Editing a nanobody against translation initiation factor IF-1

The target is translation initiation factor IF-1 from Actinomycetota: MSEKEQKIEVDGEVVESYKSGMYRIVLDNGHEALGYTAGKMRRYRIKILIGDRIKLELSPYDLTRGRIVYRYRESDGNVAQPPV

The starting binder is a 125-residue nanobody: DVQLVESGGGLVNPGGSLRLSCAASGRDFSELTFGWFRQAPGKEREFVVAINANDFTFDAVSLEGRFTISRDNAKNTVYLQINSLRPEDTAVYYCASVRGPPDTIYVSRASYDYWGQGTLVTVSS

Computed backbone of the complex, before any changes:
């Protein structure tokens, strides 16, 4: 039995907004996934807009859908860029 | 903090195998997440495979399982085993690390705080 839950985190950009808190995300690795808000994001009514940078949490067993767990603030315009 | 030094790169024939090493210095090696990235000429650095503190591994699906990460906590060393080498695997390979929850793998290069200088793997065509 699996007692430990493993997760994949990947950053991406919101490119489309759907109904019911679902979004299309272009991930930093070039792939796309559907993101949804849940947990704290929904309880605190965090708004997700097209163009937002977000962190997506995926199950290793389903890389096409994930939970949006963080929204990067645009006011932090000097967010560190990954090495080229 | 953490310093990473890759080694083991070189020239190999197609179909061959190679093992890269990443020697890590600094504290709390067993608590770190490690990843391997690569950068081919003219391309962006891309995710290859990572291992978290729970020894769970996750690899890029496009690489068809040819890349295997492992770690040796006694030697503070992370390894990348590369099998069935192809010319398109020619790249500089980087070891990377980050402190985080032990159950998490990070795919985005921006999530990794510590980076080695890289080791070149050239697969003859």
């Amino acid at each position: 039995m699996s007692e430990k839950e493993q997760k994949i985190e990947v950053d991406g950009e919101v490119v489309e907004s759907y109904k019911s808190g679902m979004y299309r995300i272009v991930l930093d690795n070039g792939h796309e996934a559907l993101g949804y808000t849940a947990g704290k994001m929904r309880r605190y009514r965090i708004k997700i807009l097209i163009g937002d940078r977000i962190k997506l949490e995926l199950s290793p067993y389903d890389l096409t859908r994930g939970r949006i767990v963080y929204r990067y603030r645009e006011s932090d315009g000097n967010v560190a860029q990954p090495p080229v | 903090d953490v310093q990473l030094v890759e080694s083991g790169g070189g020239l190999v024939n197609p179909g061959g195998s190679l093992r890269l090493s990443c020697a890590a210095s600094g504290r709390d090696f067993s608590e770190l997440t490690f990843g391997w990235f690569r950068q081919a000429p003219g391309k962006e650095r891309e995710f290859v495979v990572a291992i978290n503190a729970n020894d769970f591994t996750f690899d890029a699906v496009s690489l068809e399982g040819r890349f295997t990460i492992s770690r040796d906590n006694a030697k503070n060393t992370v390894y990348l085993q590369i099998n069935s080498l192809r010319p398109e695997d020619t790249a500089v390979y980087y070891c990377a690390s980050v402190r985080g929850p032990p159950d998490t793998i990070y795919v985005s290069r921006a999530s990794y705080d510590y980076w080695g200088q890289g080791t070149l793997v050239t697969v003859s065509s």

Residues are numbered sequentially along each chain, without an antibody numbering scheme. Every structure and binding effect described here is a computational prediction, not a measurement.

The binder's CDR3 runs alongside the target strand from Lys7 to Asp11. Binder Asp103, Ile105 and Val107 pair with its backbone, much as neighbouring strands do in a sheet, and Ser108 and Arg109 reach target Asp28 and Pro82 respectively. From CDR2, Asn52 hydrogen-bonds to target Gln6, while Phe56 and Phe58 cover a patch formed by target Gln6, Ile8, Pro60 and Leu63.

All edits are to the binder. Each mutant is built on and compared with the current lead, which at first is the starting design.

1. Q: In CDR3, Ser108 hydrogen-bonds to target Asp28 and the backbone of Asp11, and Arg109 rests on target Pro82. Does S108M/R109Y weaken the predicted interaction? A: Yes, greatly, and the mutant is dropped. It cannot be placed reliably on the target. Methionine lacks serine's hydroxyl and tyrosine removes a positive charge near an acidic surface, so either could be responsible.

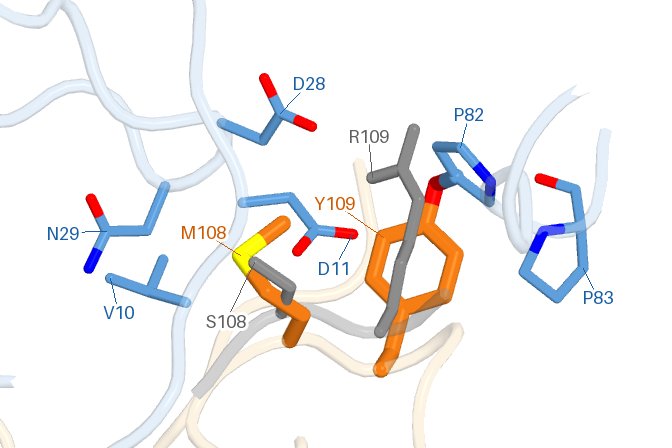
S108M/R109Y near target Asp11, Asp28 and Pro82, with old side chains gray, new ones orange and target residues blue. Dashes in these pictures mark polar contacts in a single prediction; the discussion ignores those that don't recur across predictions.

2. Q: Binder Phe58 lies against target Ile8 and Leu63, and Ser108 bonds to target Asp11 and Asp28. Does F58L/S108R cost us any predicted binding? A: Yes, binding is lost, so the current lead stays. The pose shifts, taking Leu58 to target Val10 and Asn29 and breaking the binder's hydrogen bonds to Gln6 and Lys7. Arg108 forms a salt bridge with target Asp28 but sits near the like charge of target Arg53. The new contacts apparently do not repay the disruption.

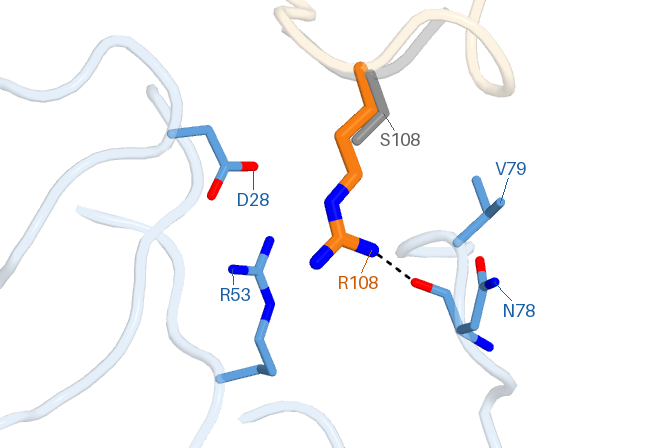
S108R near target Asp28 and Arg53, with the old binder laid onto the new pose.

3. Q: Binder Phe56 covers target Gln6 and Pro60, while Ser111 only grazes target Asp11 and Lys55. Would you expect F56L/S111D to loosen the binder's hold? A: Yes, the predicted hold is far looser, and no dependable pose emerges. Losing a flat ring against proline may hurt, as may bringing a negative charge toward target Asp11. Neither edit is kept.

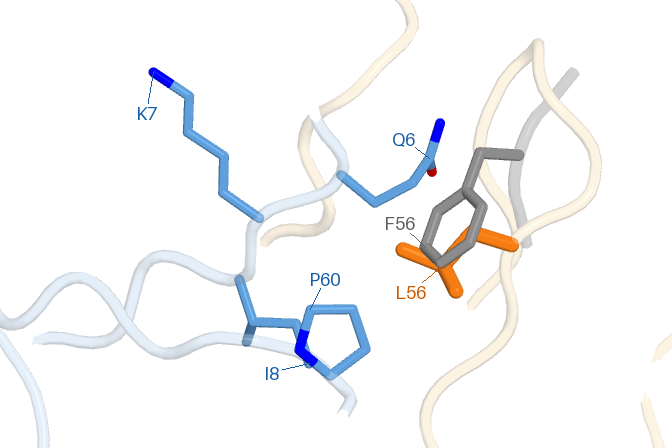
F56L beside target Gln6, Ile8 and Pro60.

4. Q: Binder Phe58 contacts the hydrophobic side chains of target Ile8 and Leu63. Does F58I compromise predicted binding relative to the current lead? A: Yes, severely, leaving the pose uncertain. Isoleucine is hydrophobic too, but it is shorter and branches near the backbone. This patch probably needs the reach and breadth of the ring, and Phe58 stays.

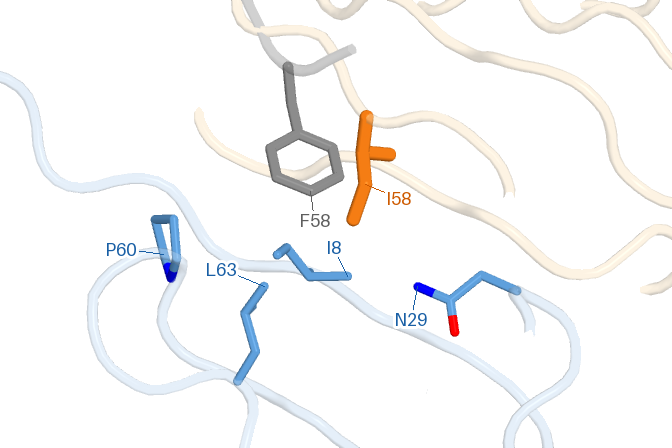
F58I beside target Ile8, Pro60 and Leu63.

5. Q: Binder Asn54, in CDR2, just brushes target Gln6, and Arg109 leans on target Pro82. Does N54L/R109Y weaken the modelled interaction? A: Yes, it does, and both edits are discarded. The mutant has no well-defined placement. Both edits make rim positions more hydrophobic, perhaps where there is little to bury, but their effects cannot be separated.

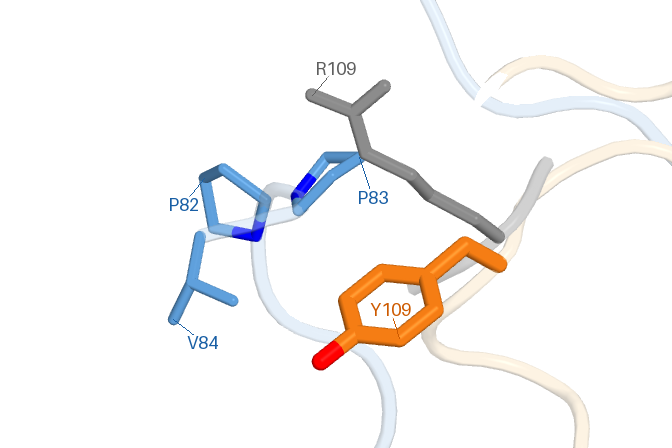
R109Y near target Pro82, Pro83 and Val84.

6. Q: Binder Ile105 pairs with the backbone of target Lys7 and Glu9 and sets its side chain against Ile8. Does I105E cost us anything in computed binding? A: Yes, a great deal, and the edit is rejected. No trustworthy pose is found. Glutamate could make the same backbone bonds, so the likely trouble is a charge pressed against hydrophobic target Ile8, with acidic Glu9 nearby.

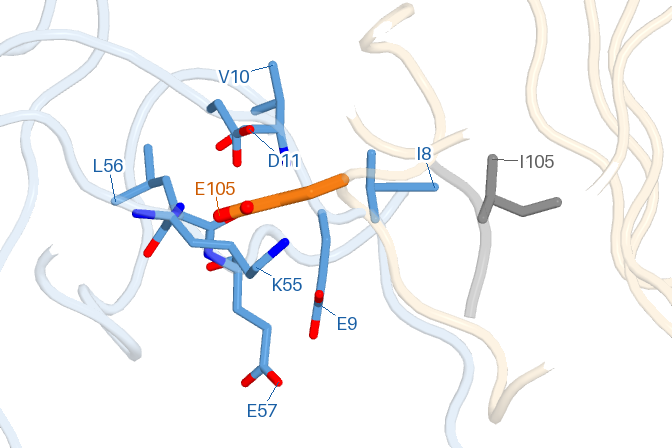
I105E near target Ile8, Glu9 and Val10, with the mutant laid onto the earlier design's pose.

7. Q: Binder Asn52 hydrogen-bonds to target Gln6, and Tyr106 lies along target Glu9. Would you expect N52T/Y106G to loosen the hold? A: Yes, it is predicted to loosen sharply, with no settled pose. Threonine may be too short to reach target Gln6, while glycine removes a side chain and makes the pairing segment more flexible. Either could explain the loss, and the current lead stands.

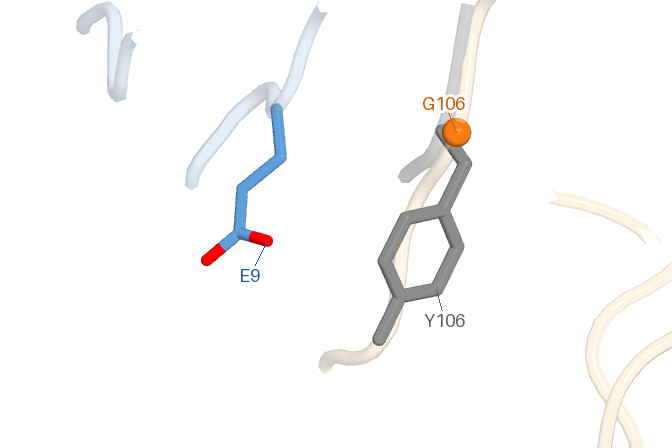
Y106G beside target Glu9, with the mutant laid onto the earlier design's pose.

8. Q: Binder Asn54 makes only glancing contact with target Gln6. Does N54F compromise modelled binding against the current lead? A: Yes, it compromises it, and the placement becomes doubtful. So light a contact does not explain the result. Asparagine may help shape the CDR2 turn, or a large ring may suit this polar edge poorly. Asn54 remains.

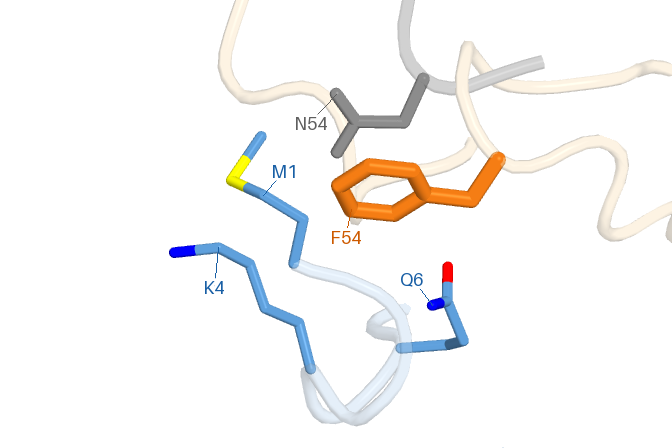
N54F near target Met1, Lys4 and Gln6.

9. Q: Binder Ala110, in CDR3, is only just within reach of target Asp11. Does A110V weaken the predicted interaction? A: Yes, it weakens it, and the edit is set aside. Val110 skims target Asp11 just as alanine does, so the contacts offer no explanation. A branched side chain may restrict how the loop bends here.

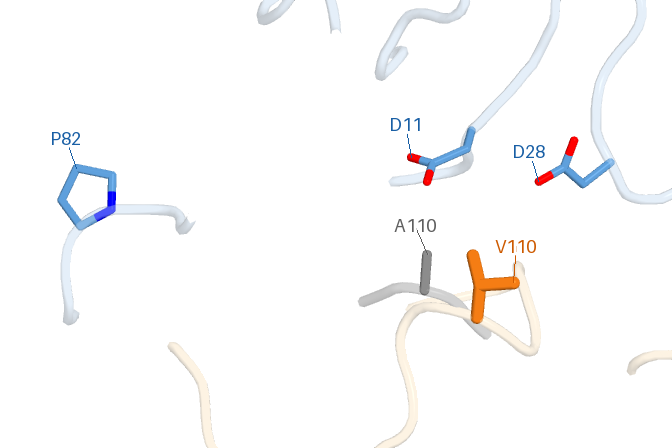
A110V near target Asp11, Asp28 and Pro82.

10. Q: Binder Asp103 touches target Gln6 and makes both a salt bridge and a backbone pairing with Lys7. Val107 pairs with the backbone of target Glu9 and touches Val10. Does D103N/V107I cost us any predicted binding? A: No, it gains binding and becomes the current lead. The backbone pairing survives at both positions. Asn103 gives up the salt bridge but hydrogen-bonds to the backbone of target Glu5, and the larger Ile107 reaches Ile8 as well as Val10. The new bond, the fuller hydrophobic contact or both may account for the gain.

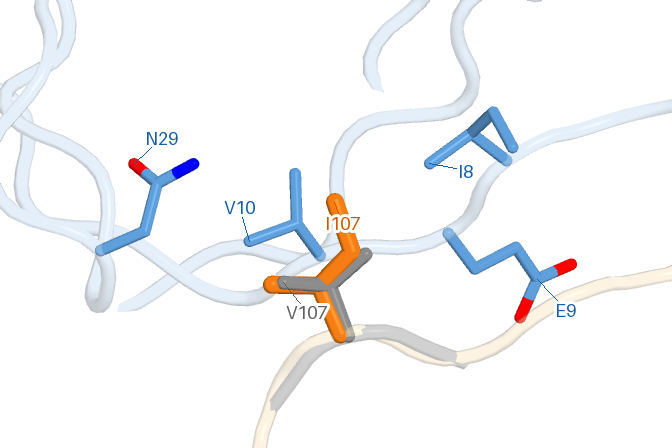
V107I beside target Ile8, Val10 and Asn29.

11. Q: Binder Asn54 skirts target Ser2 and Gln6, and Ser108 bonds to target Asp28 and the Asp11 backbone. Would you expect N54D/S108N to loosen the hold? A: Yes, the computed hold is much looser, and the mutant is dropped. Yet Asp54 gains a hydrogen bond to target Gln6, and Asn108 keeps serine's bonds while also touching target Val10. The contacts do not account for the loss. Added charge near an acidic target or crowding at binder position 108 are possibilities.

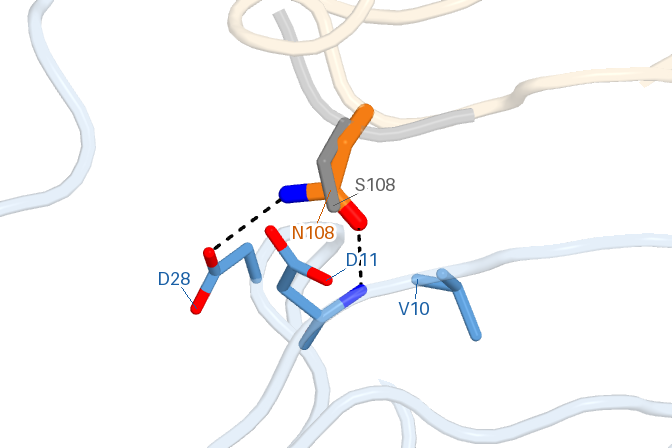
S108N beside target Val10, Asp11 and Asp28.

12. Q: Binder Asn52 supplies CDR2's hydrogen bond to target Gln6. Does N52F compromise predicted binding relative to the current lead? A: Yes, heavily, and no convincing pose remains. Phenylalanine cannot make that bond and needs more room. Taken with the earlier threonine mutant, this suggests that both the amide and its length matter, so Asn52 is retained.

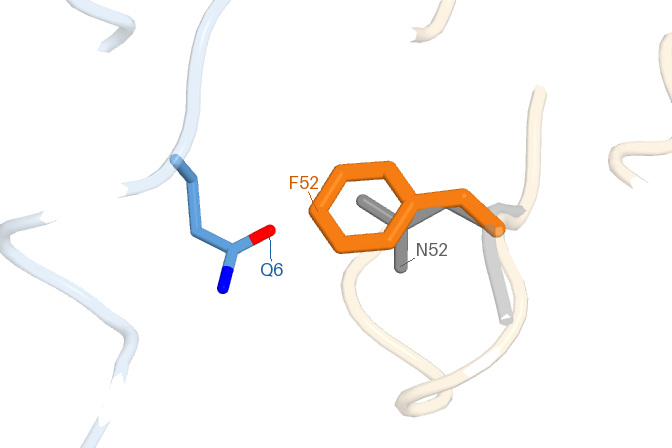
N52F beside target Gln6, with the mutant laid onto the earlier design's pose.

13. Q: Binder Phe56 sits on target Gln6 and Pro60, and Thr104 touches target Glu9. Does F56T/T104G weaken the modelled interaction? A: Yes, by a wide margin, and the binder's position is unresolved. Both edits remove contact surface, and glycine may also slacken the CDR3 strand. The blame cannot be divided, and neither edit goes forward.

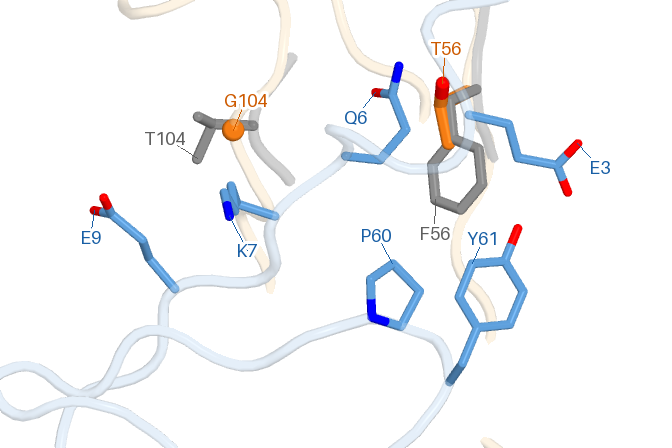
F56T/T104G near target Gln6, Glu9 and Pro60, with the mutant laid onto the earlier design's pose.

14. Q: Binder Tyr106 rests against target Glu9 without hydrogen-bonding to it. Does Y106H cost us anything in predicted binding? A: No, it gains binding, and this mutant takes over as the current lead. His106 hydrogen-bonds to target Glu9. The smaller ring probably places a donor where the acidic residue can use it, turning simple contact into a specific bond.

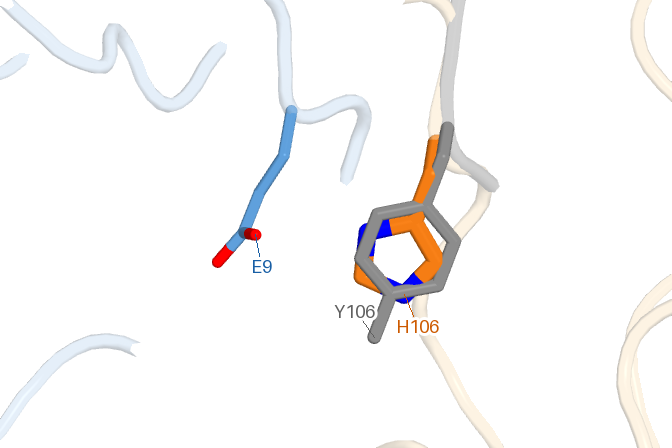
Y106H beside target Glu9.

15. Q: Binder Asn54 lies at the fringe of target Met1 and Gln6, and Phe56 spans target Gln6 and Pro60. Would you expect N54L/F56M to loosen the hold? A: Yes, the prediction is a far looser hold, so the current lead stays. Leu54 hardly reaches target Lys4, and Met56 contacts Lys4 and Gln6 but leaves Pro60. Other contacts form, but binder Asn52 loses its bond to target Gln6 and Asn103 no longer lies against that residue. The pair seems to unsettle the arrangement around it.

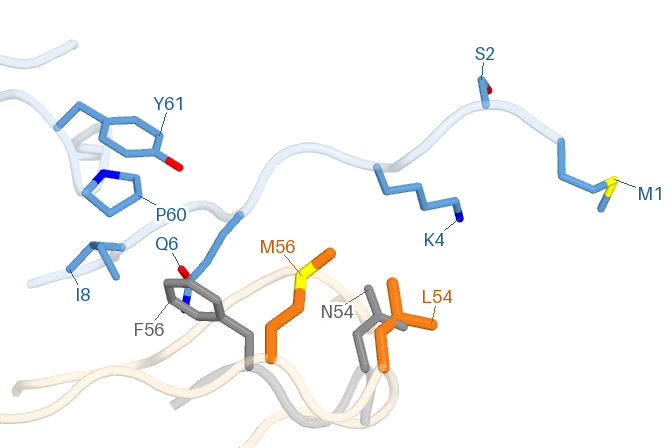
N54L/F56M near target Lys4, Gln6 and Pro60.

16. Q: Binder Ile105 pairs with target Lys7 and Glu9 and touches Ile8, while Ala110 lightly meets target Asp11 and Ala80. Does I105V/A110G compromise predicted binding relative to the current lead? A: No, it is an improvement, and both edits are carried forward. Val105 keeps isoleucine's contacts, Gly110 grazes only target Ala80, and binder His106 now lies against target Glu9 besides bonding to it. Smaller side chains may let CDR3 settle closer, though neither edit can be credited alone.

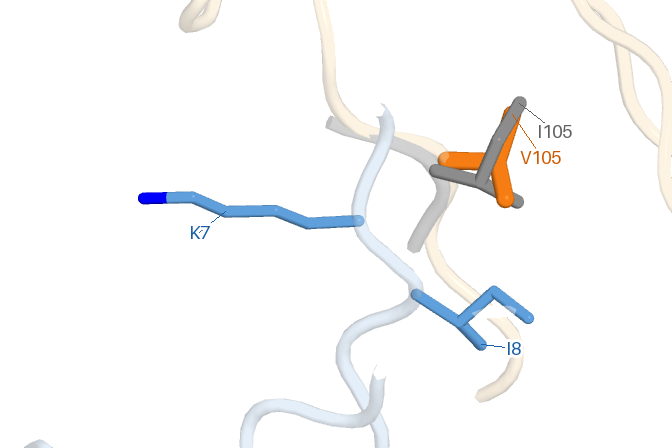
I105V beside target Lys7 and Ile8.

17. Q: Binder Asn103 bonds to the backbone of target Glu5 and Lys7 and touches Gln6. Ile107 pairs with target Glu9 and contacts Ile8, Val10 and Asn29. Does N103E/I107L weaken the predicted interaction? A: No, it is essentially unaffected, and the current lead is kept. Glu103 loses the bond to target Glu5 but lies along Lys7. Leu107 lets go of target Asn29, and binder Phe56 picks up Ile8. The backbone pairing persists, and the gains and losses may cancel.

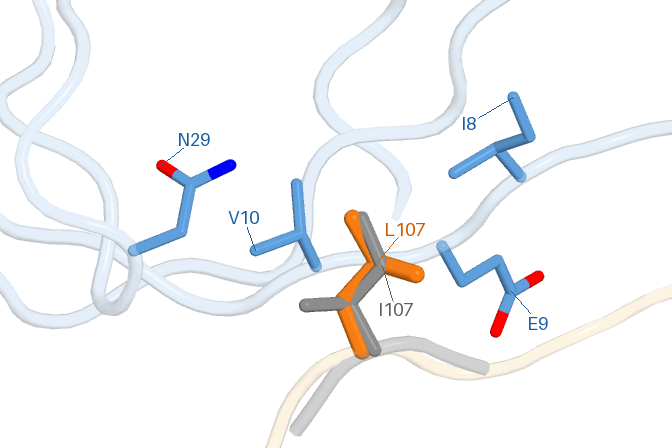
I107L beside target Ile8, Val10 and Asn29.

18. Q: Binder Asn103 touches target Gln6, pairs with Lys7 and hydrogen-bonds to the Glu5 backbone. Does N103L cost us any computed binding? A: Yes, binding is lost, and Asn103 stays. Leu103 keeps the pairing and lies against target Lys4, Glu5 and Gln6, but the bond to Glu5 is gone. Since the glutamate mutant also lacks that bond and holds level, the likelier problem is a hydrophobic side chain in polar surroundings.

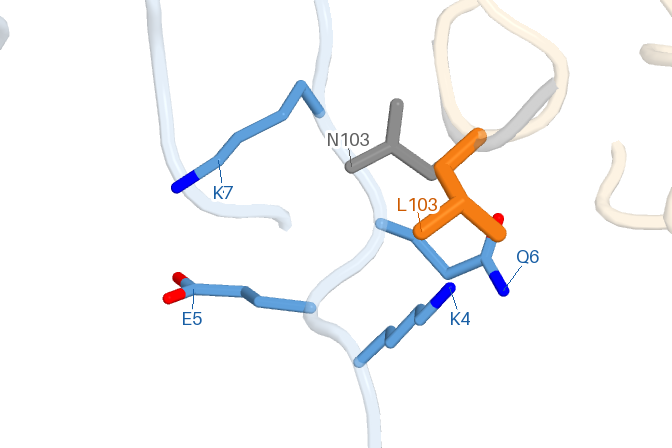
N103L beside target Lys4, Glu5, Gln6 and Lys7.

19. Q: Binder Phe56 lies over target Gln6 and Pro60, and Gly110 has only a faint contact with target Ala80. Would you expect F56L/G110P to loosen the hold? A: Yes, the modelled hold loosens greatly, and the mutant is discarded. Leu56 touches the same residues as the ring and Pro110 brushes target Asp11. Binder Thr104 gains target Lys7, but Val105 loses Ile8. Rigid proline may distort CDR3, although F56L also appears in an earlier mutant with a large predicted loss.

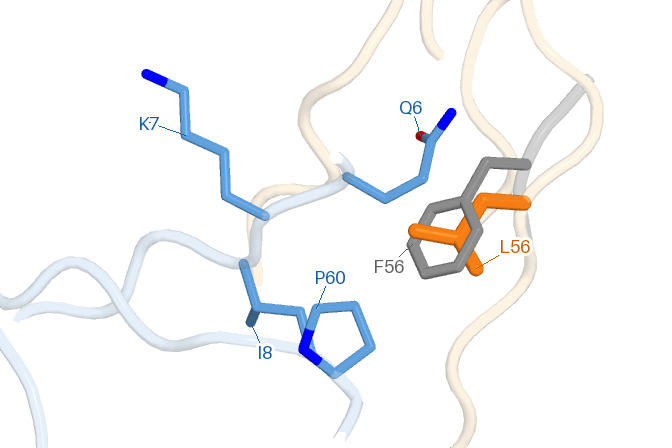
F56L beside target Gln6, Ile8 and Pro60.

The best design is mutant 16, which carries D103N/I105V/Y106H/V107I/A110G: DVQLVESGGGLVNPGGSLRLSCAASGRDFSELTFGWFRQAPGKEREFVVAINANDFTFDAVSLEGRFTISRDNAKNTVYLQINSLRPEDTAVYYCASVRGPPNTVHISRGSYDYWGQGTLVTVSS

It is predicted to bind far better than the starting design, and its interface is modelled with confidence.

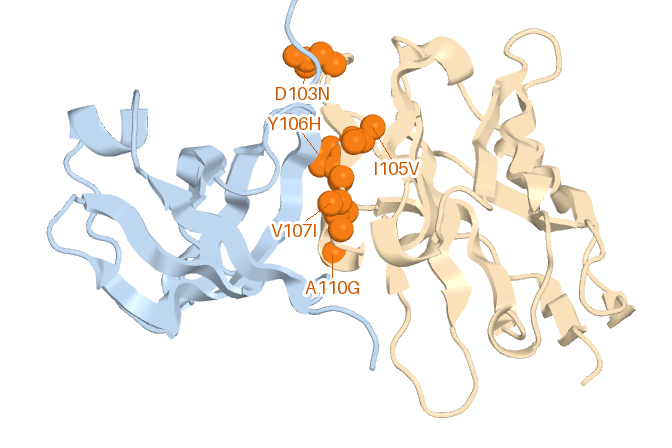
The whole final complex, with the target pale blue, the binder pale orange and side chains that differ from the start as orange spheres.

For this target, the predictions favor a CDR3 that pairs with the backbone of target Lys7 and Glu9 through binder positions 103, 105 and 107. They favor aliphatic side chains at 105 and 107 against target Ile8 and Val10, a polar residue at 103, and histidine at 106 to bond with target Glu9. Of the adopted edits, only Y106H is shown to help by itself. Further along the binder, the best predictions keep the small hydroxyl of Ser108 by target Asp11 and Asp28, Arg109 on target Pro82, and a very small residue at 110.

In CDR2, the predictions favor Asn52 bonded to target Gln6, an unchanged Asn54, and aromatic rings at 56 and 58 over target Pro60, Ile8 and Leu63. The evidence for Phe56, Ser108 and Arg109 comes only from paired edits.

The predictions argue against a negative charge at binder position 105, hydrophobic side chains at 52, 54 or 103, added bulk at 108 or 110, and trading either CDR2 phenylalanine for a smaller residue. They also warn against judging by new contacts alone, since a mutant can gain a hydrogen bond or salt bridge and still be predicted to bind less well.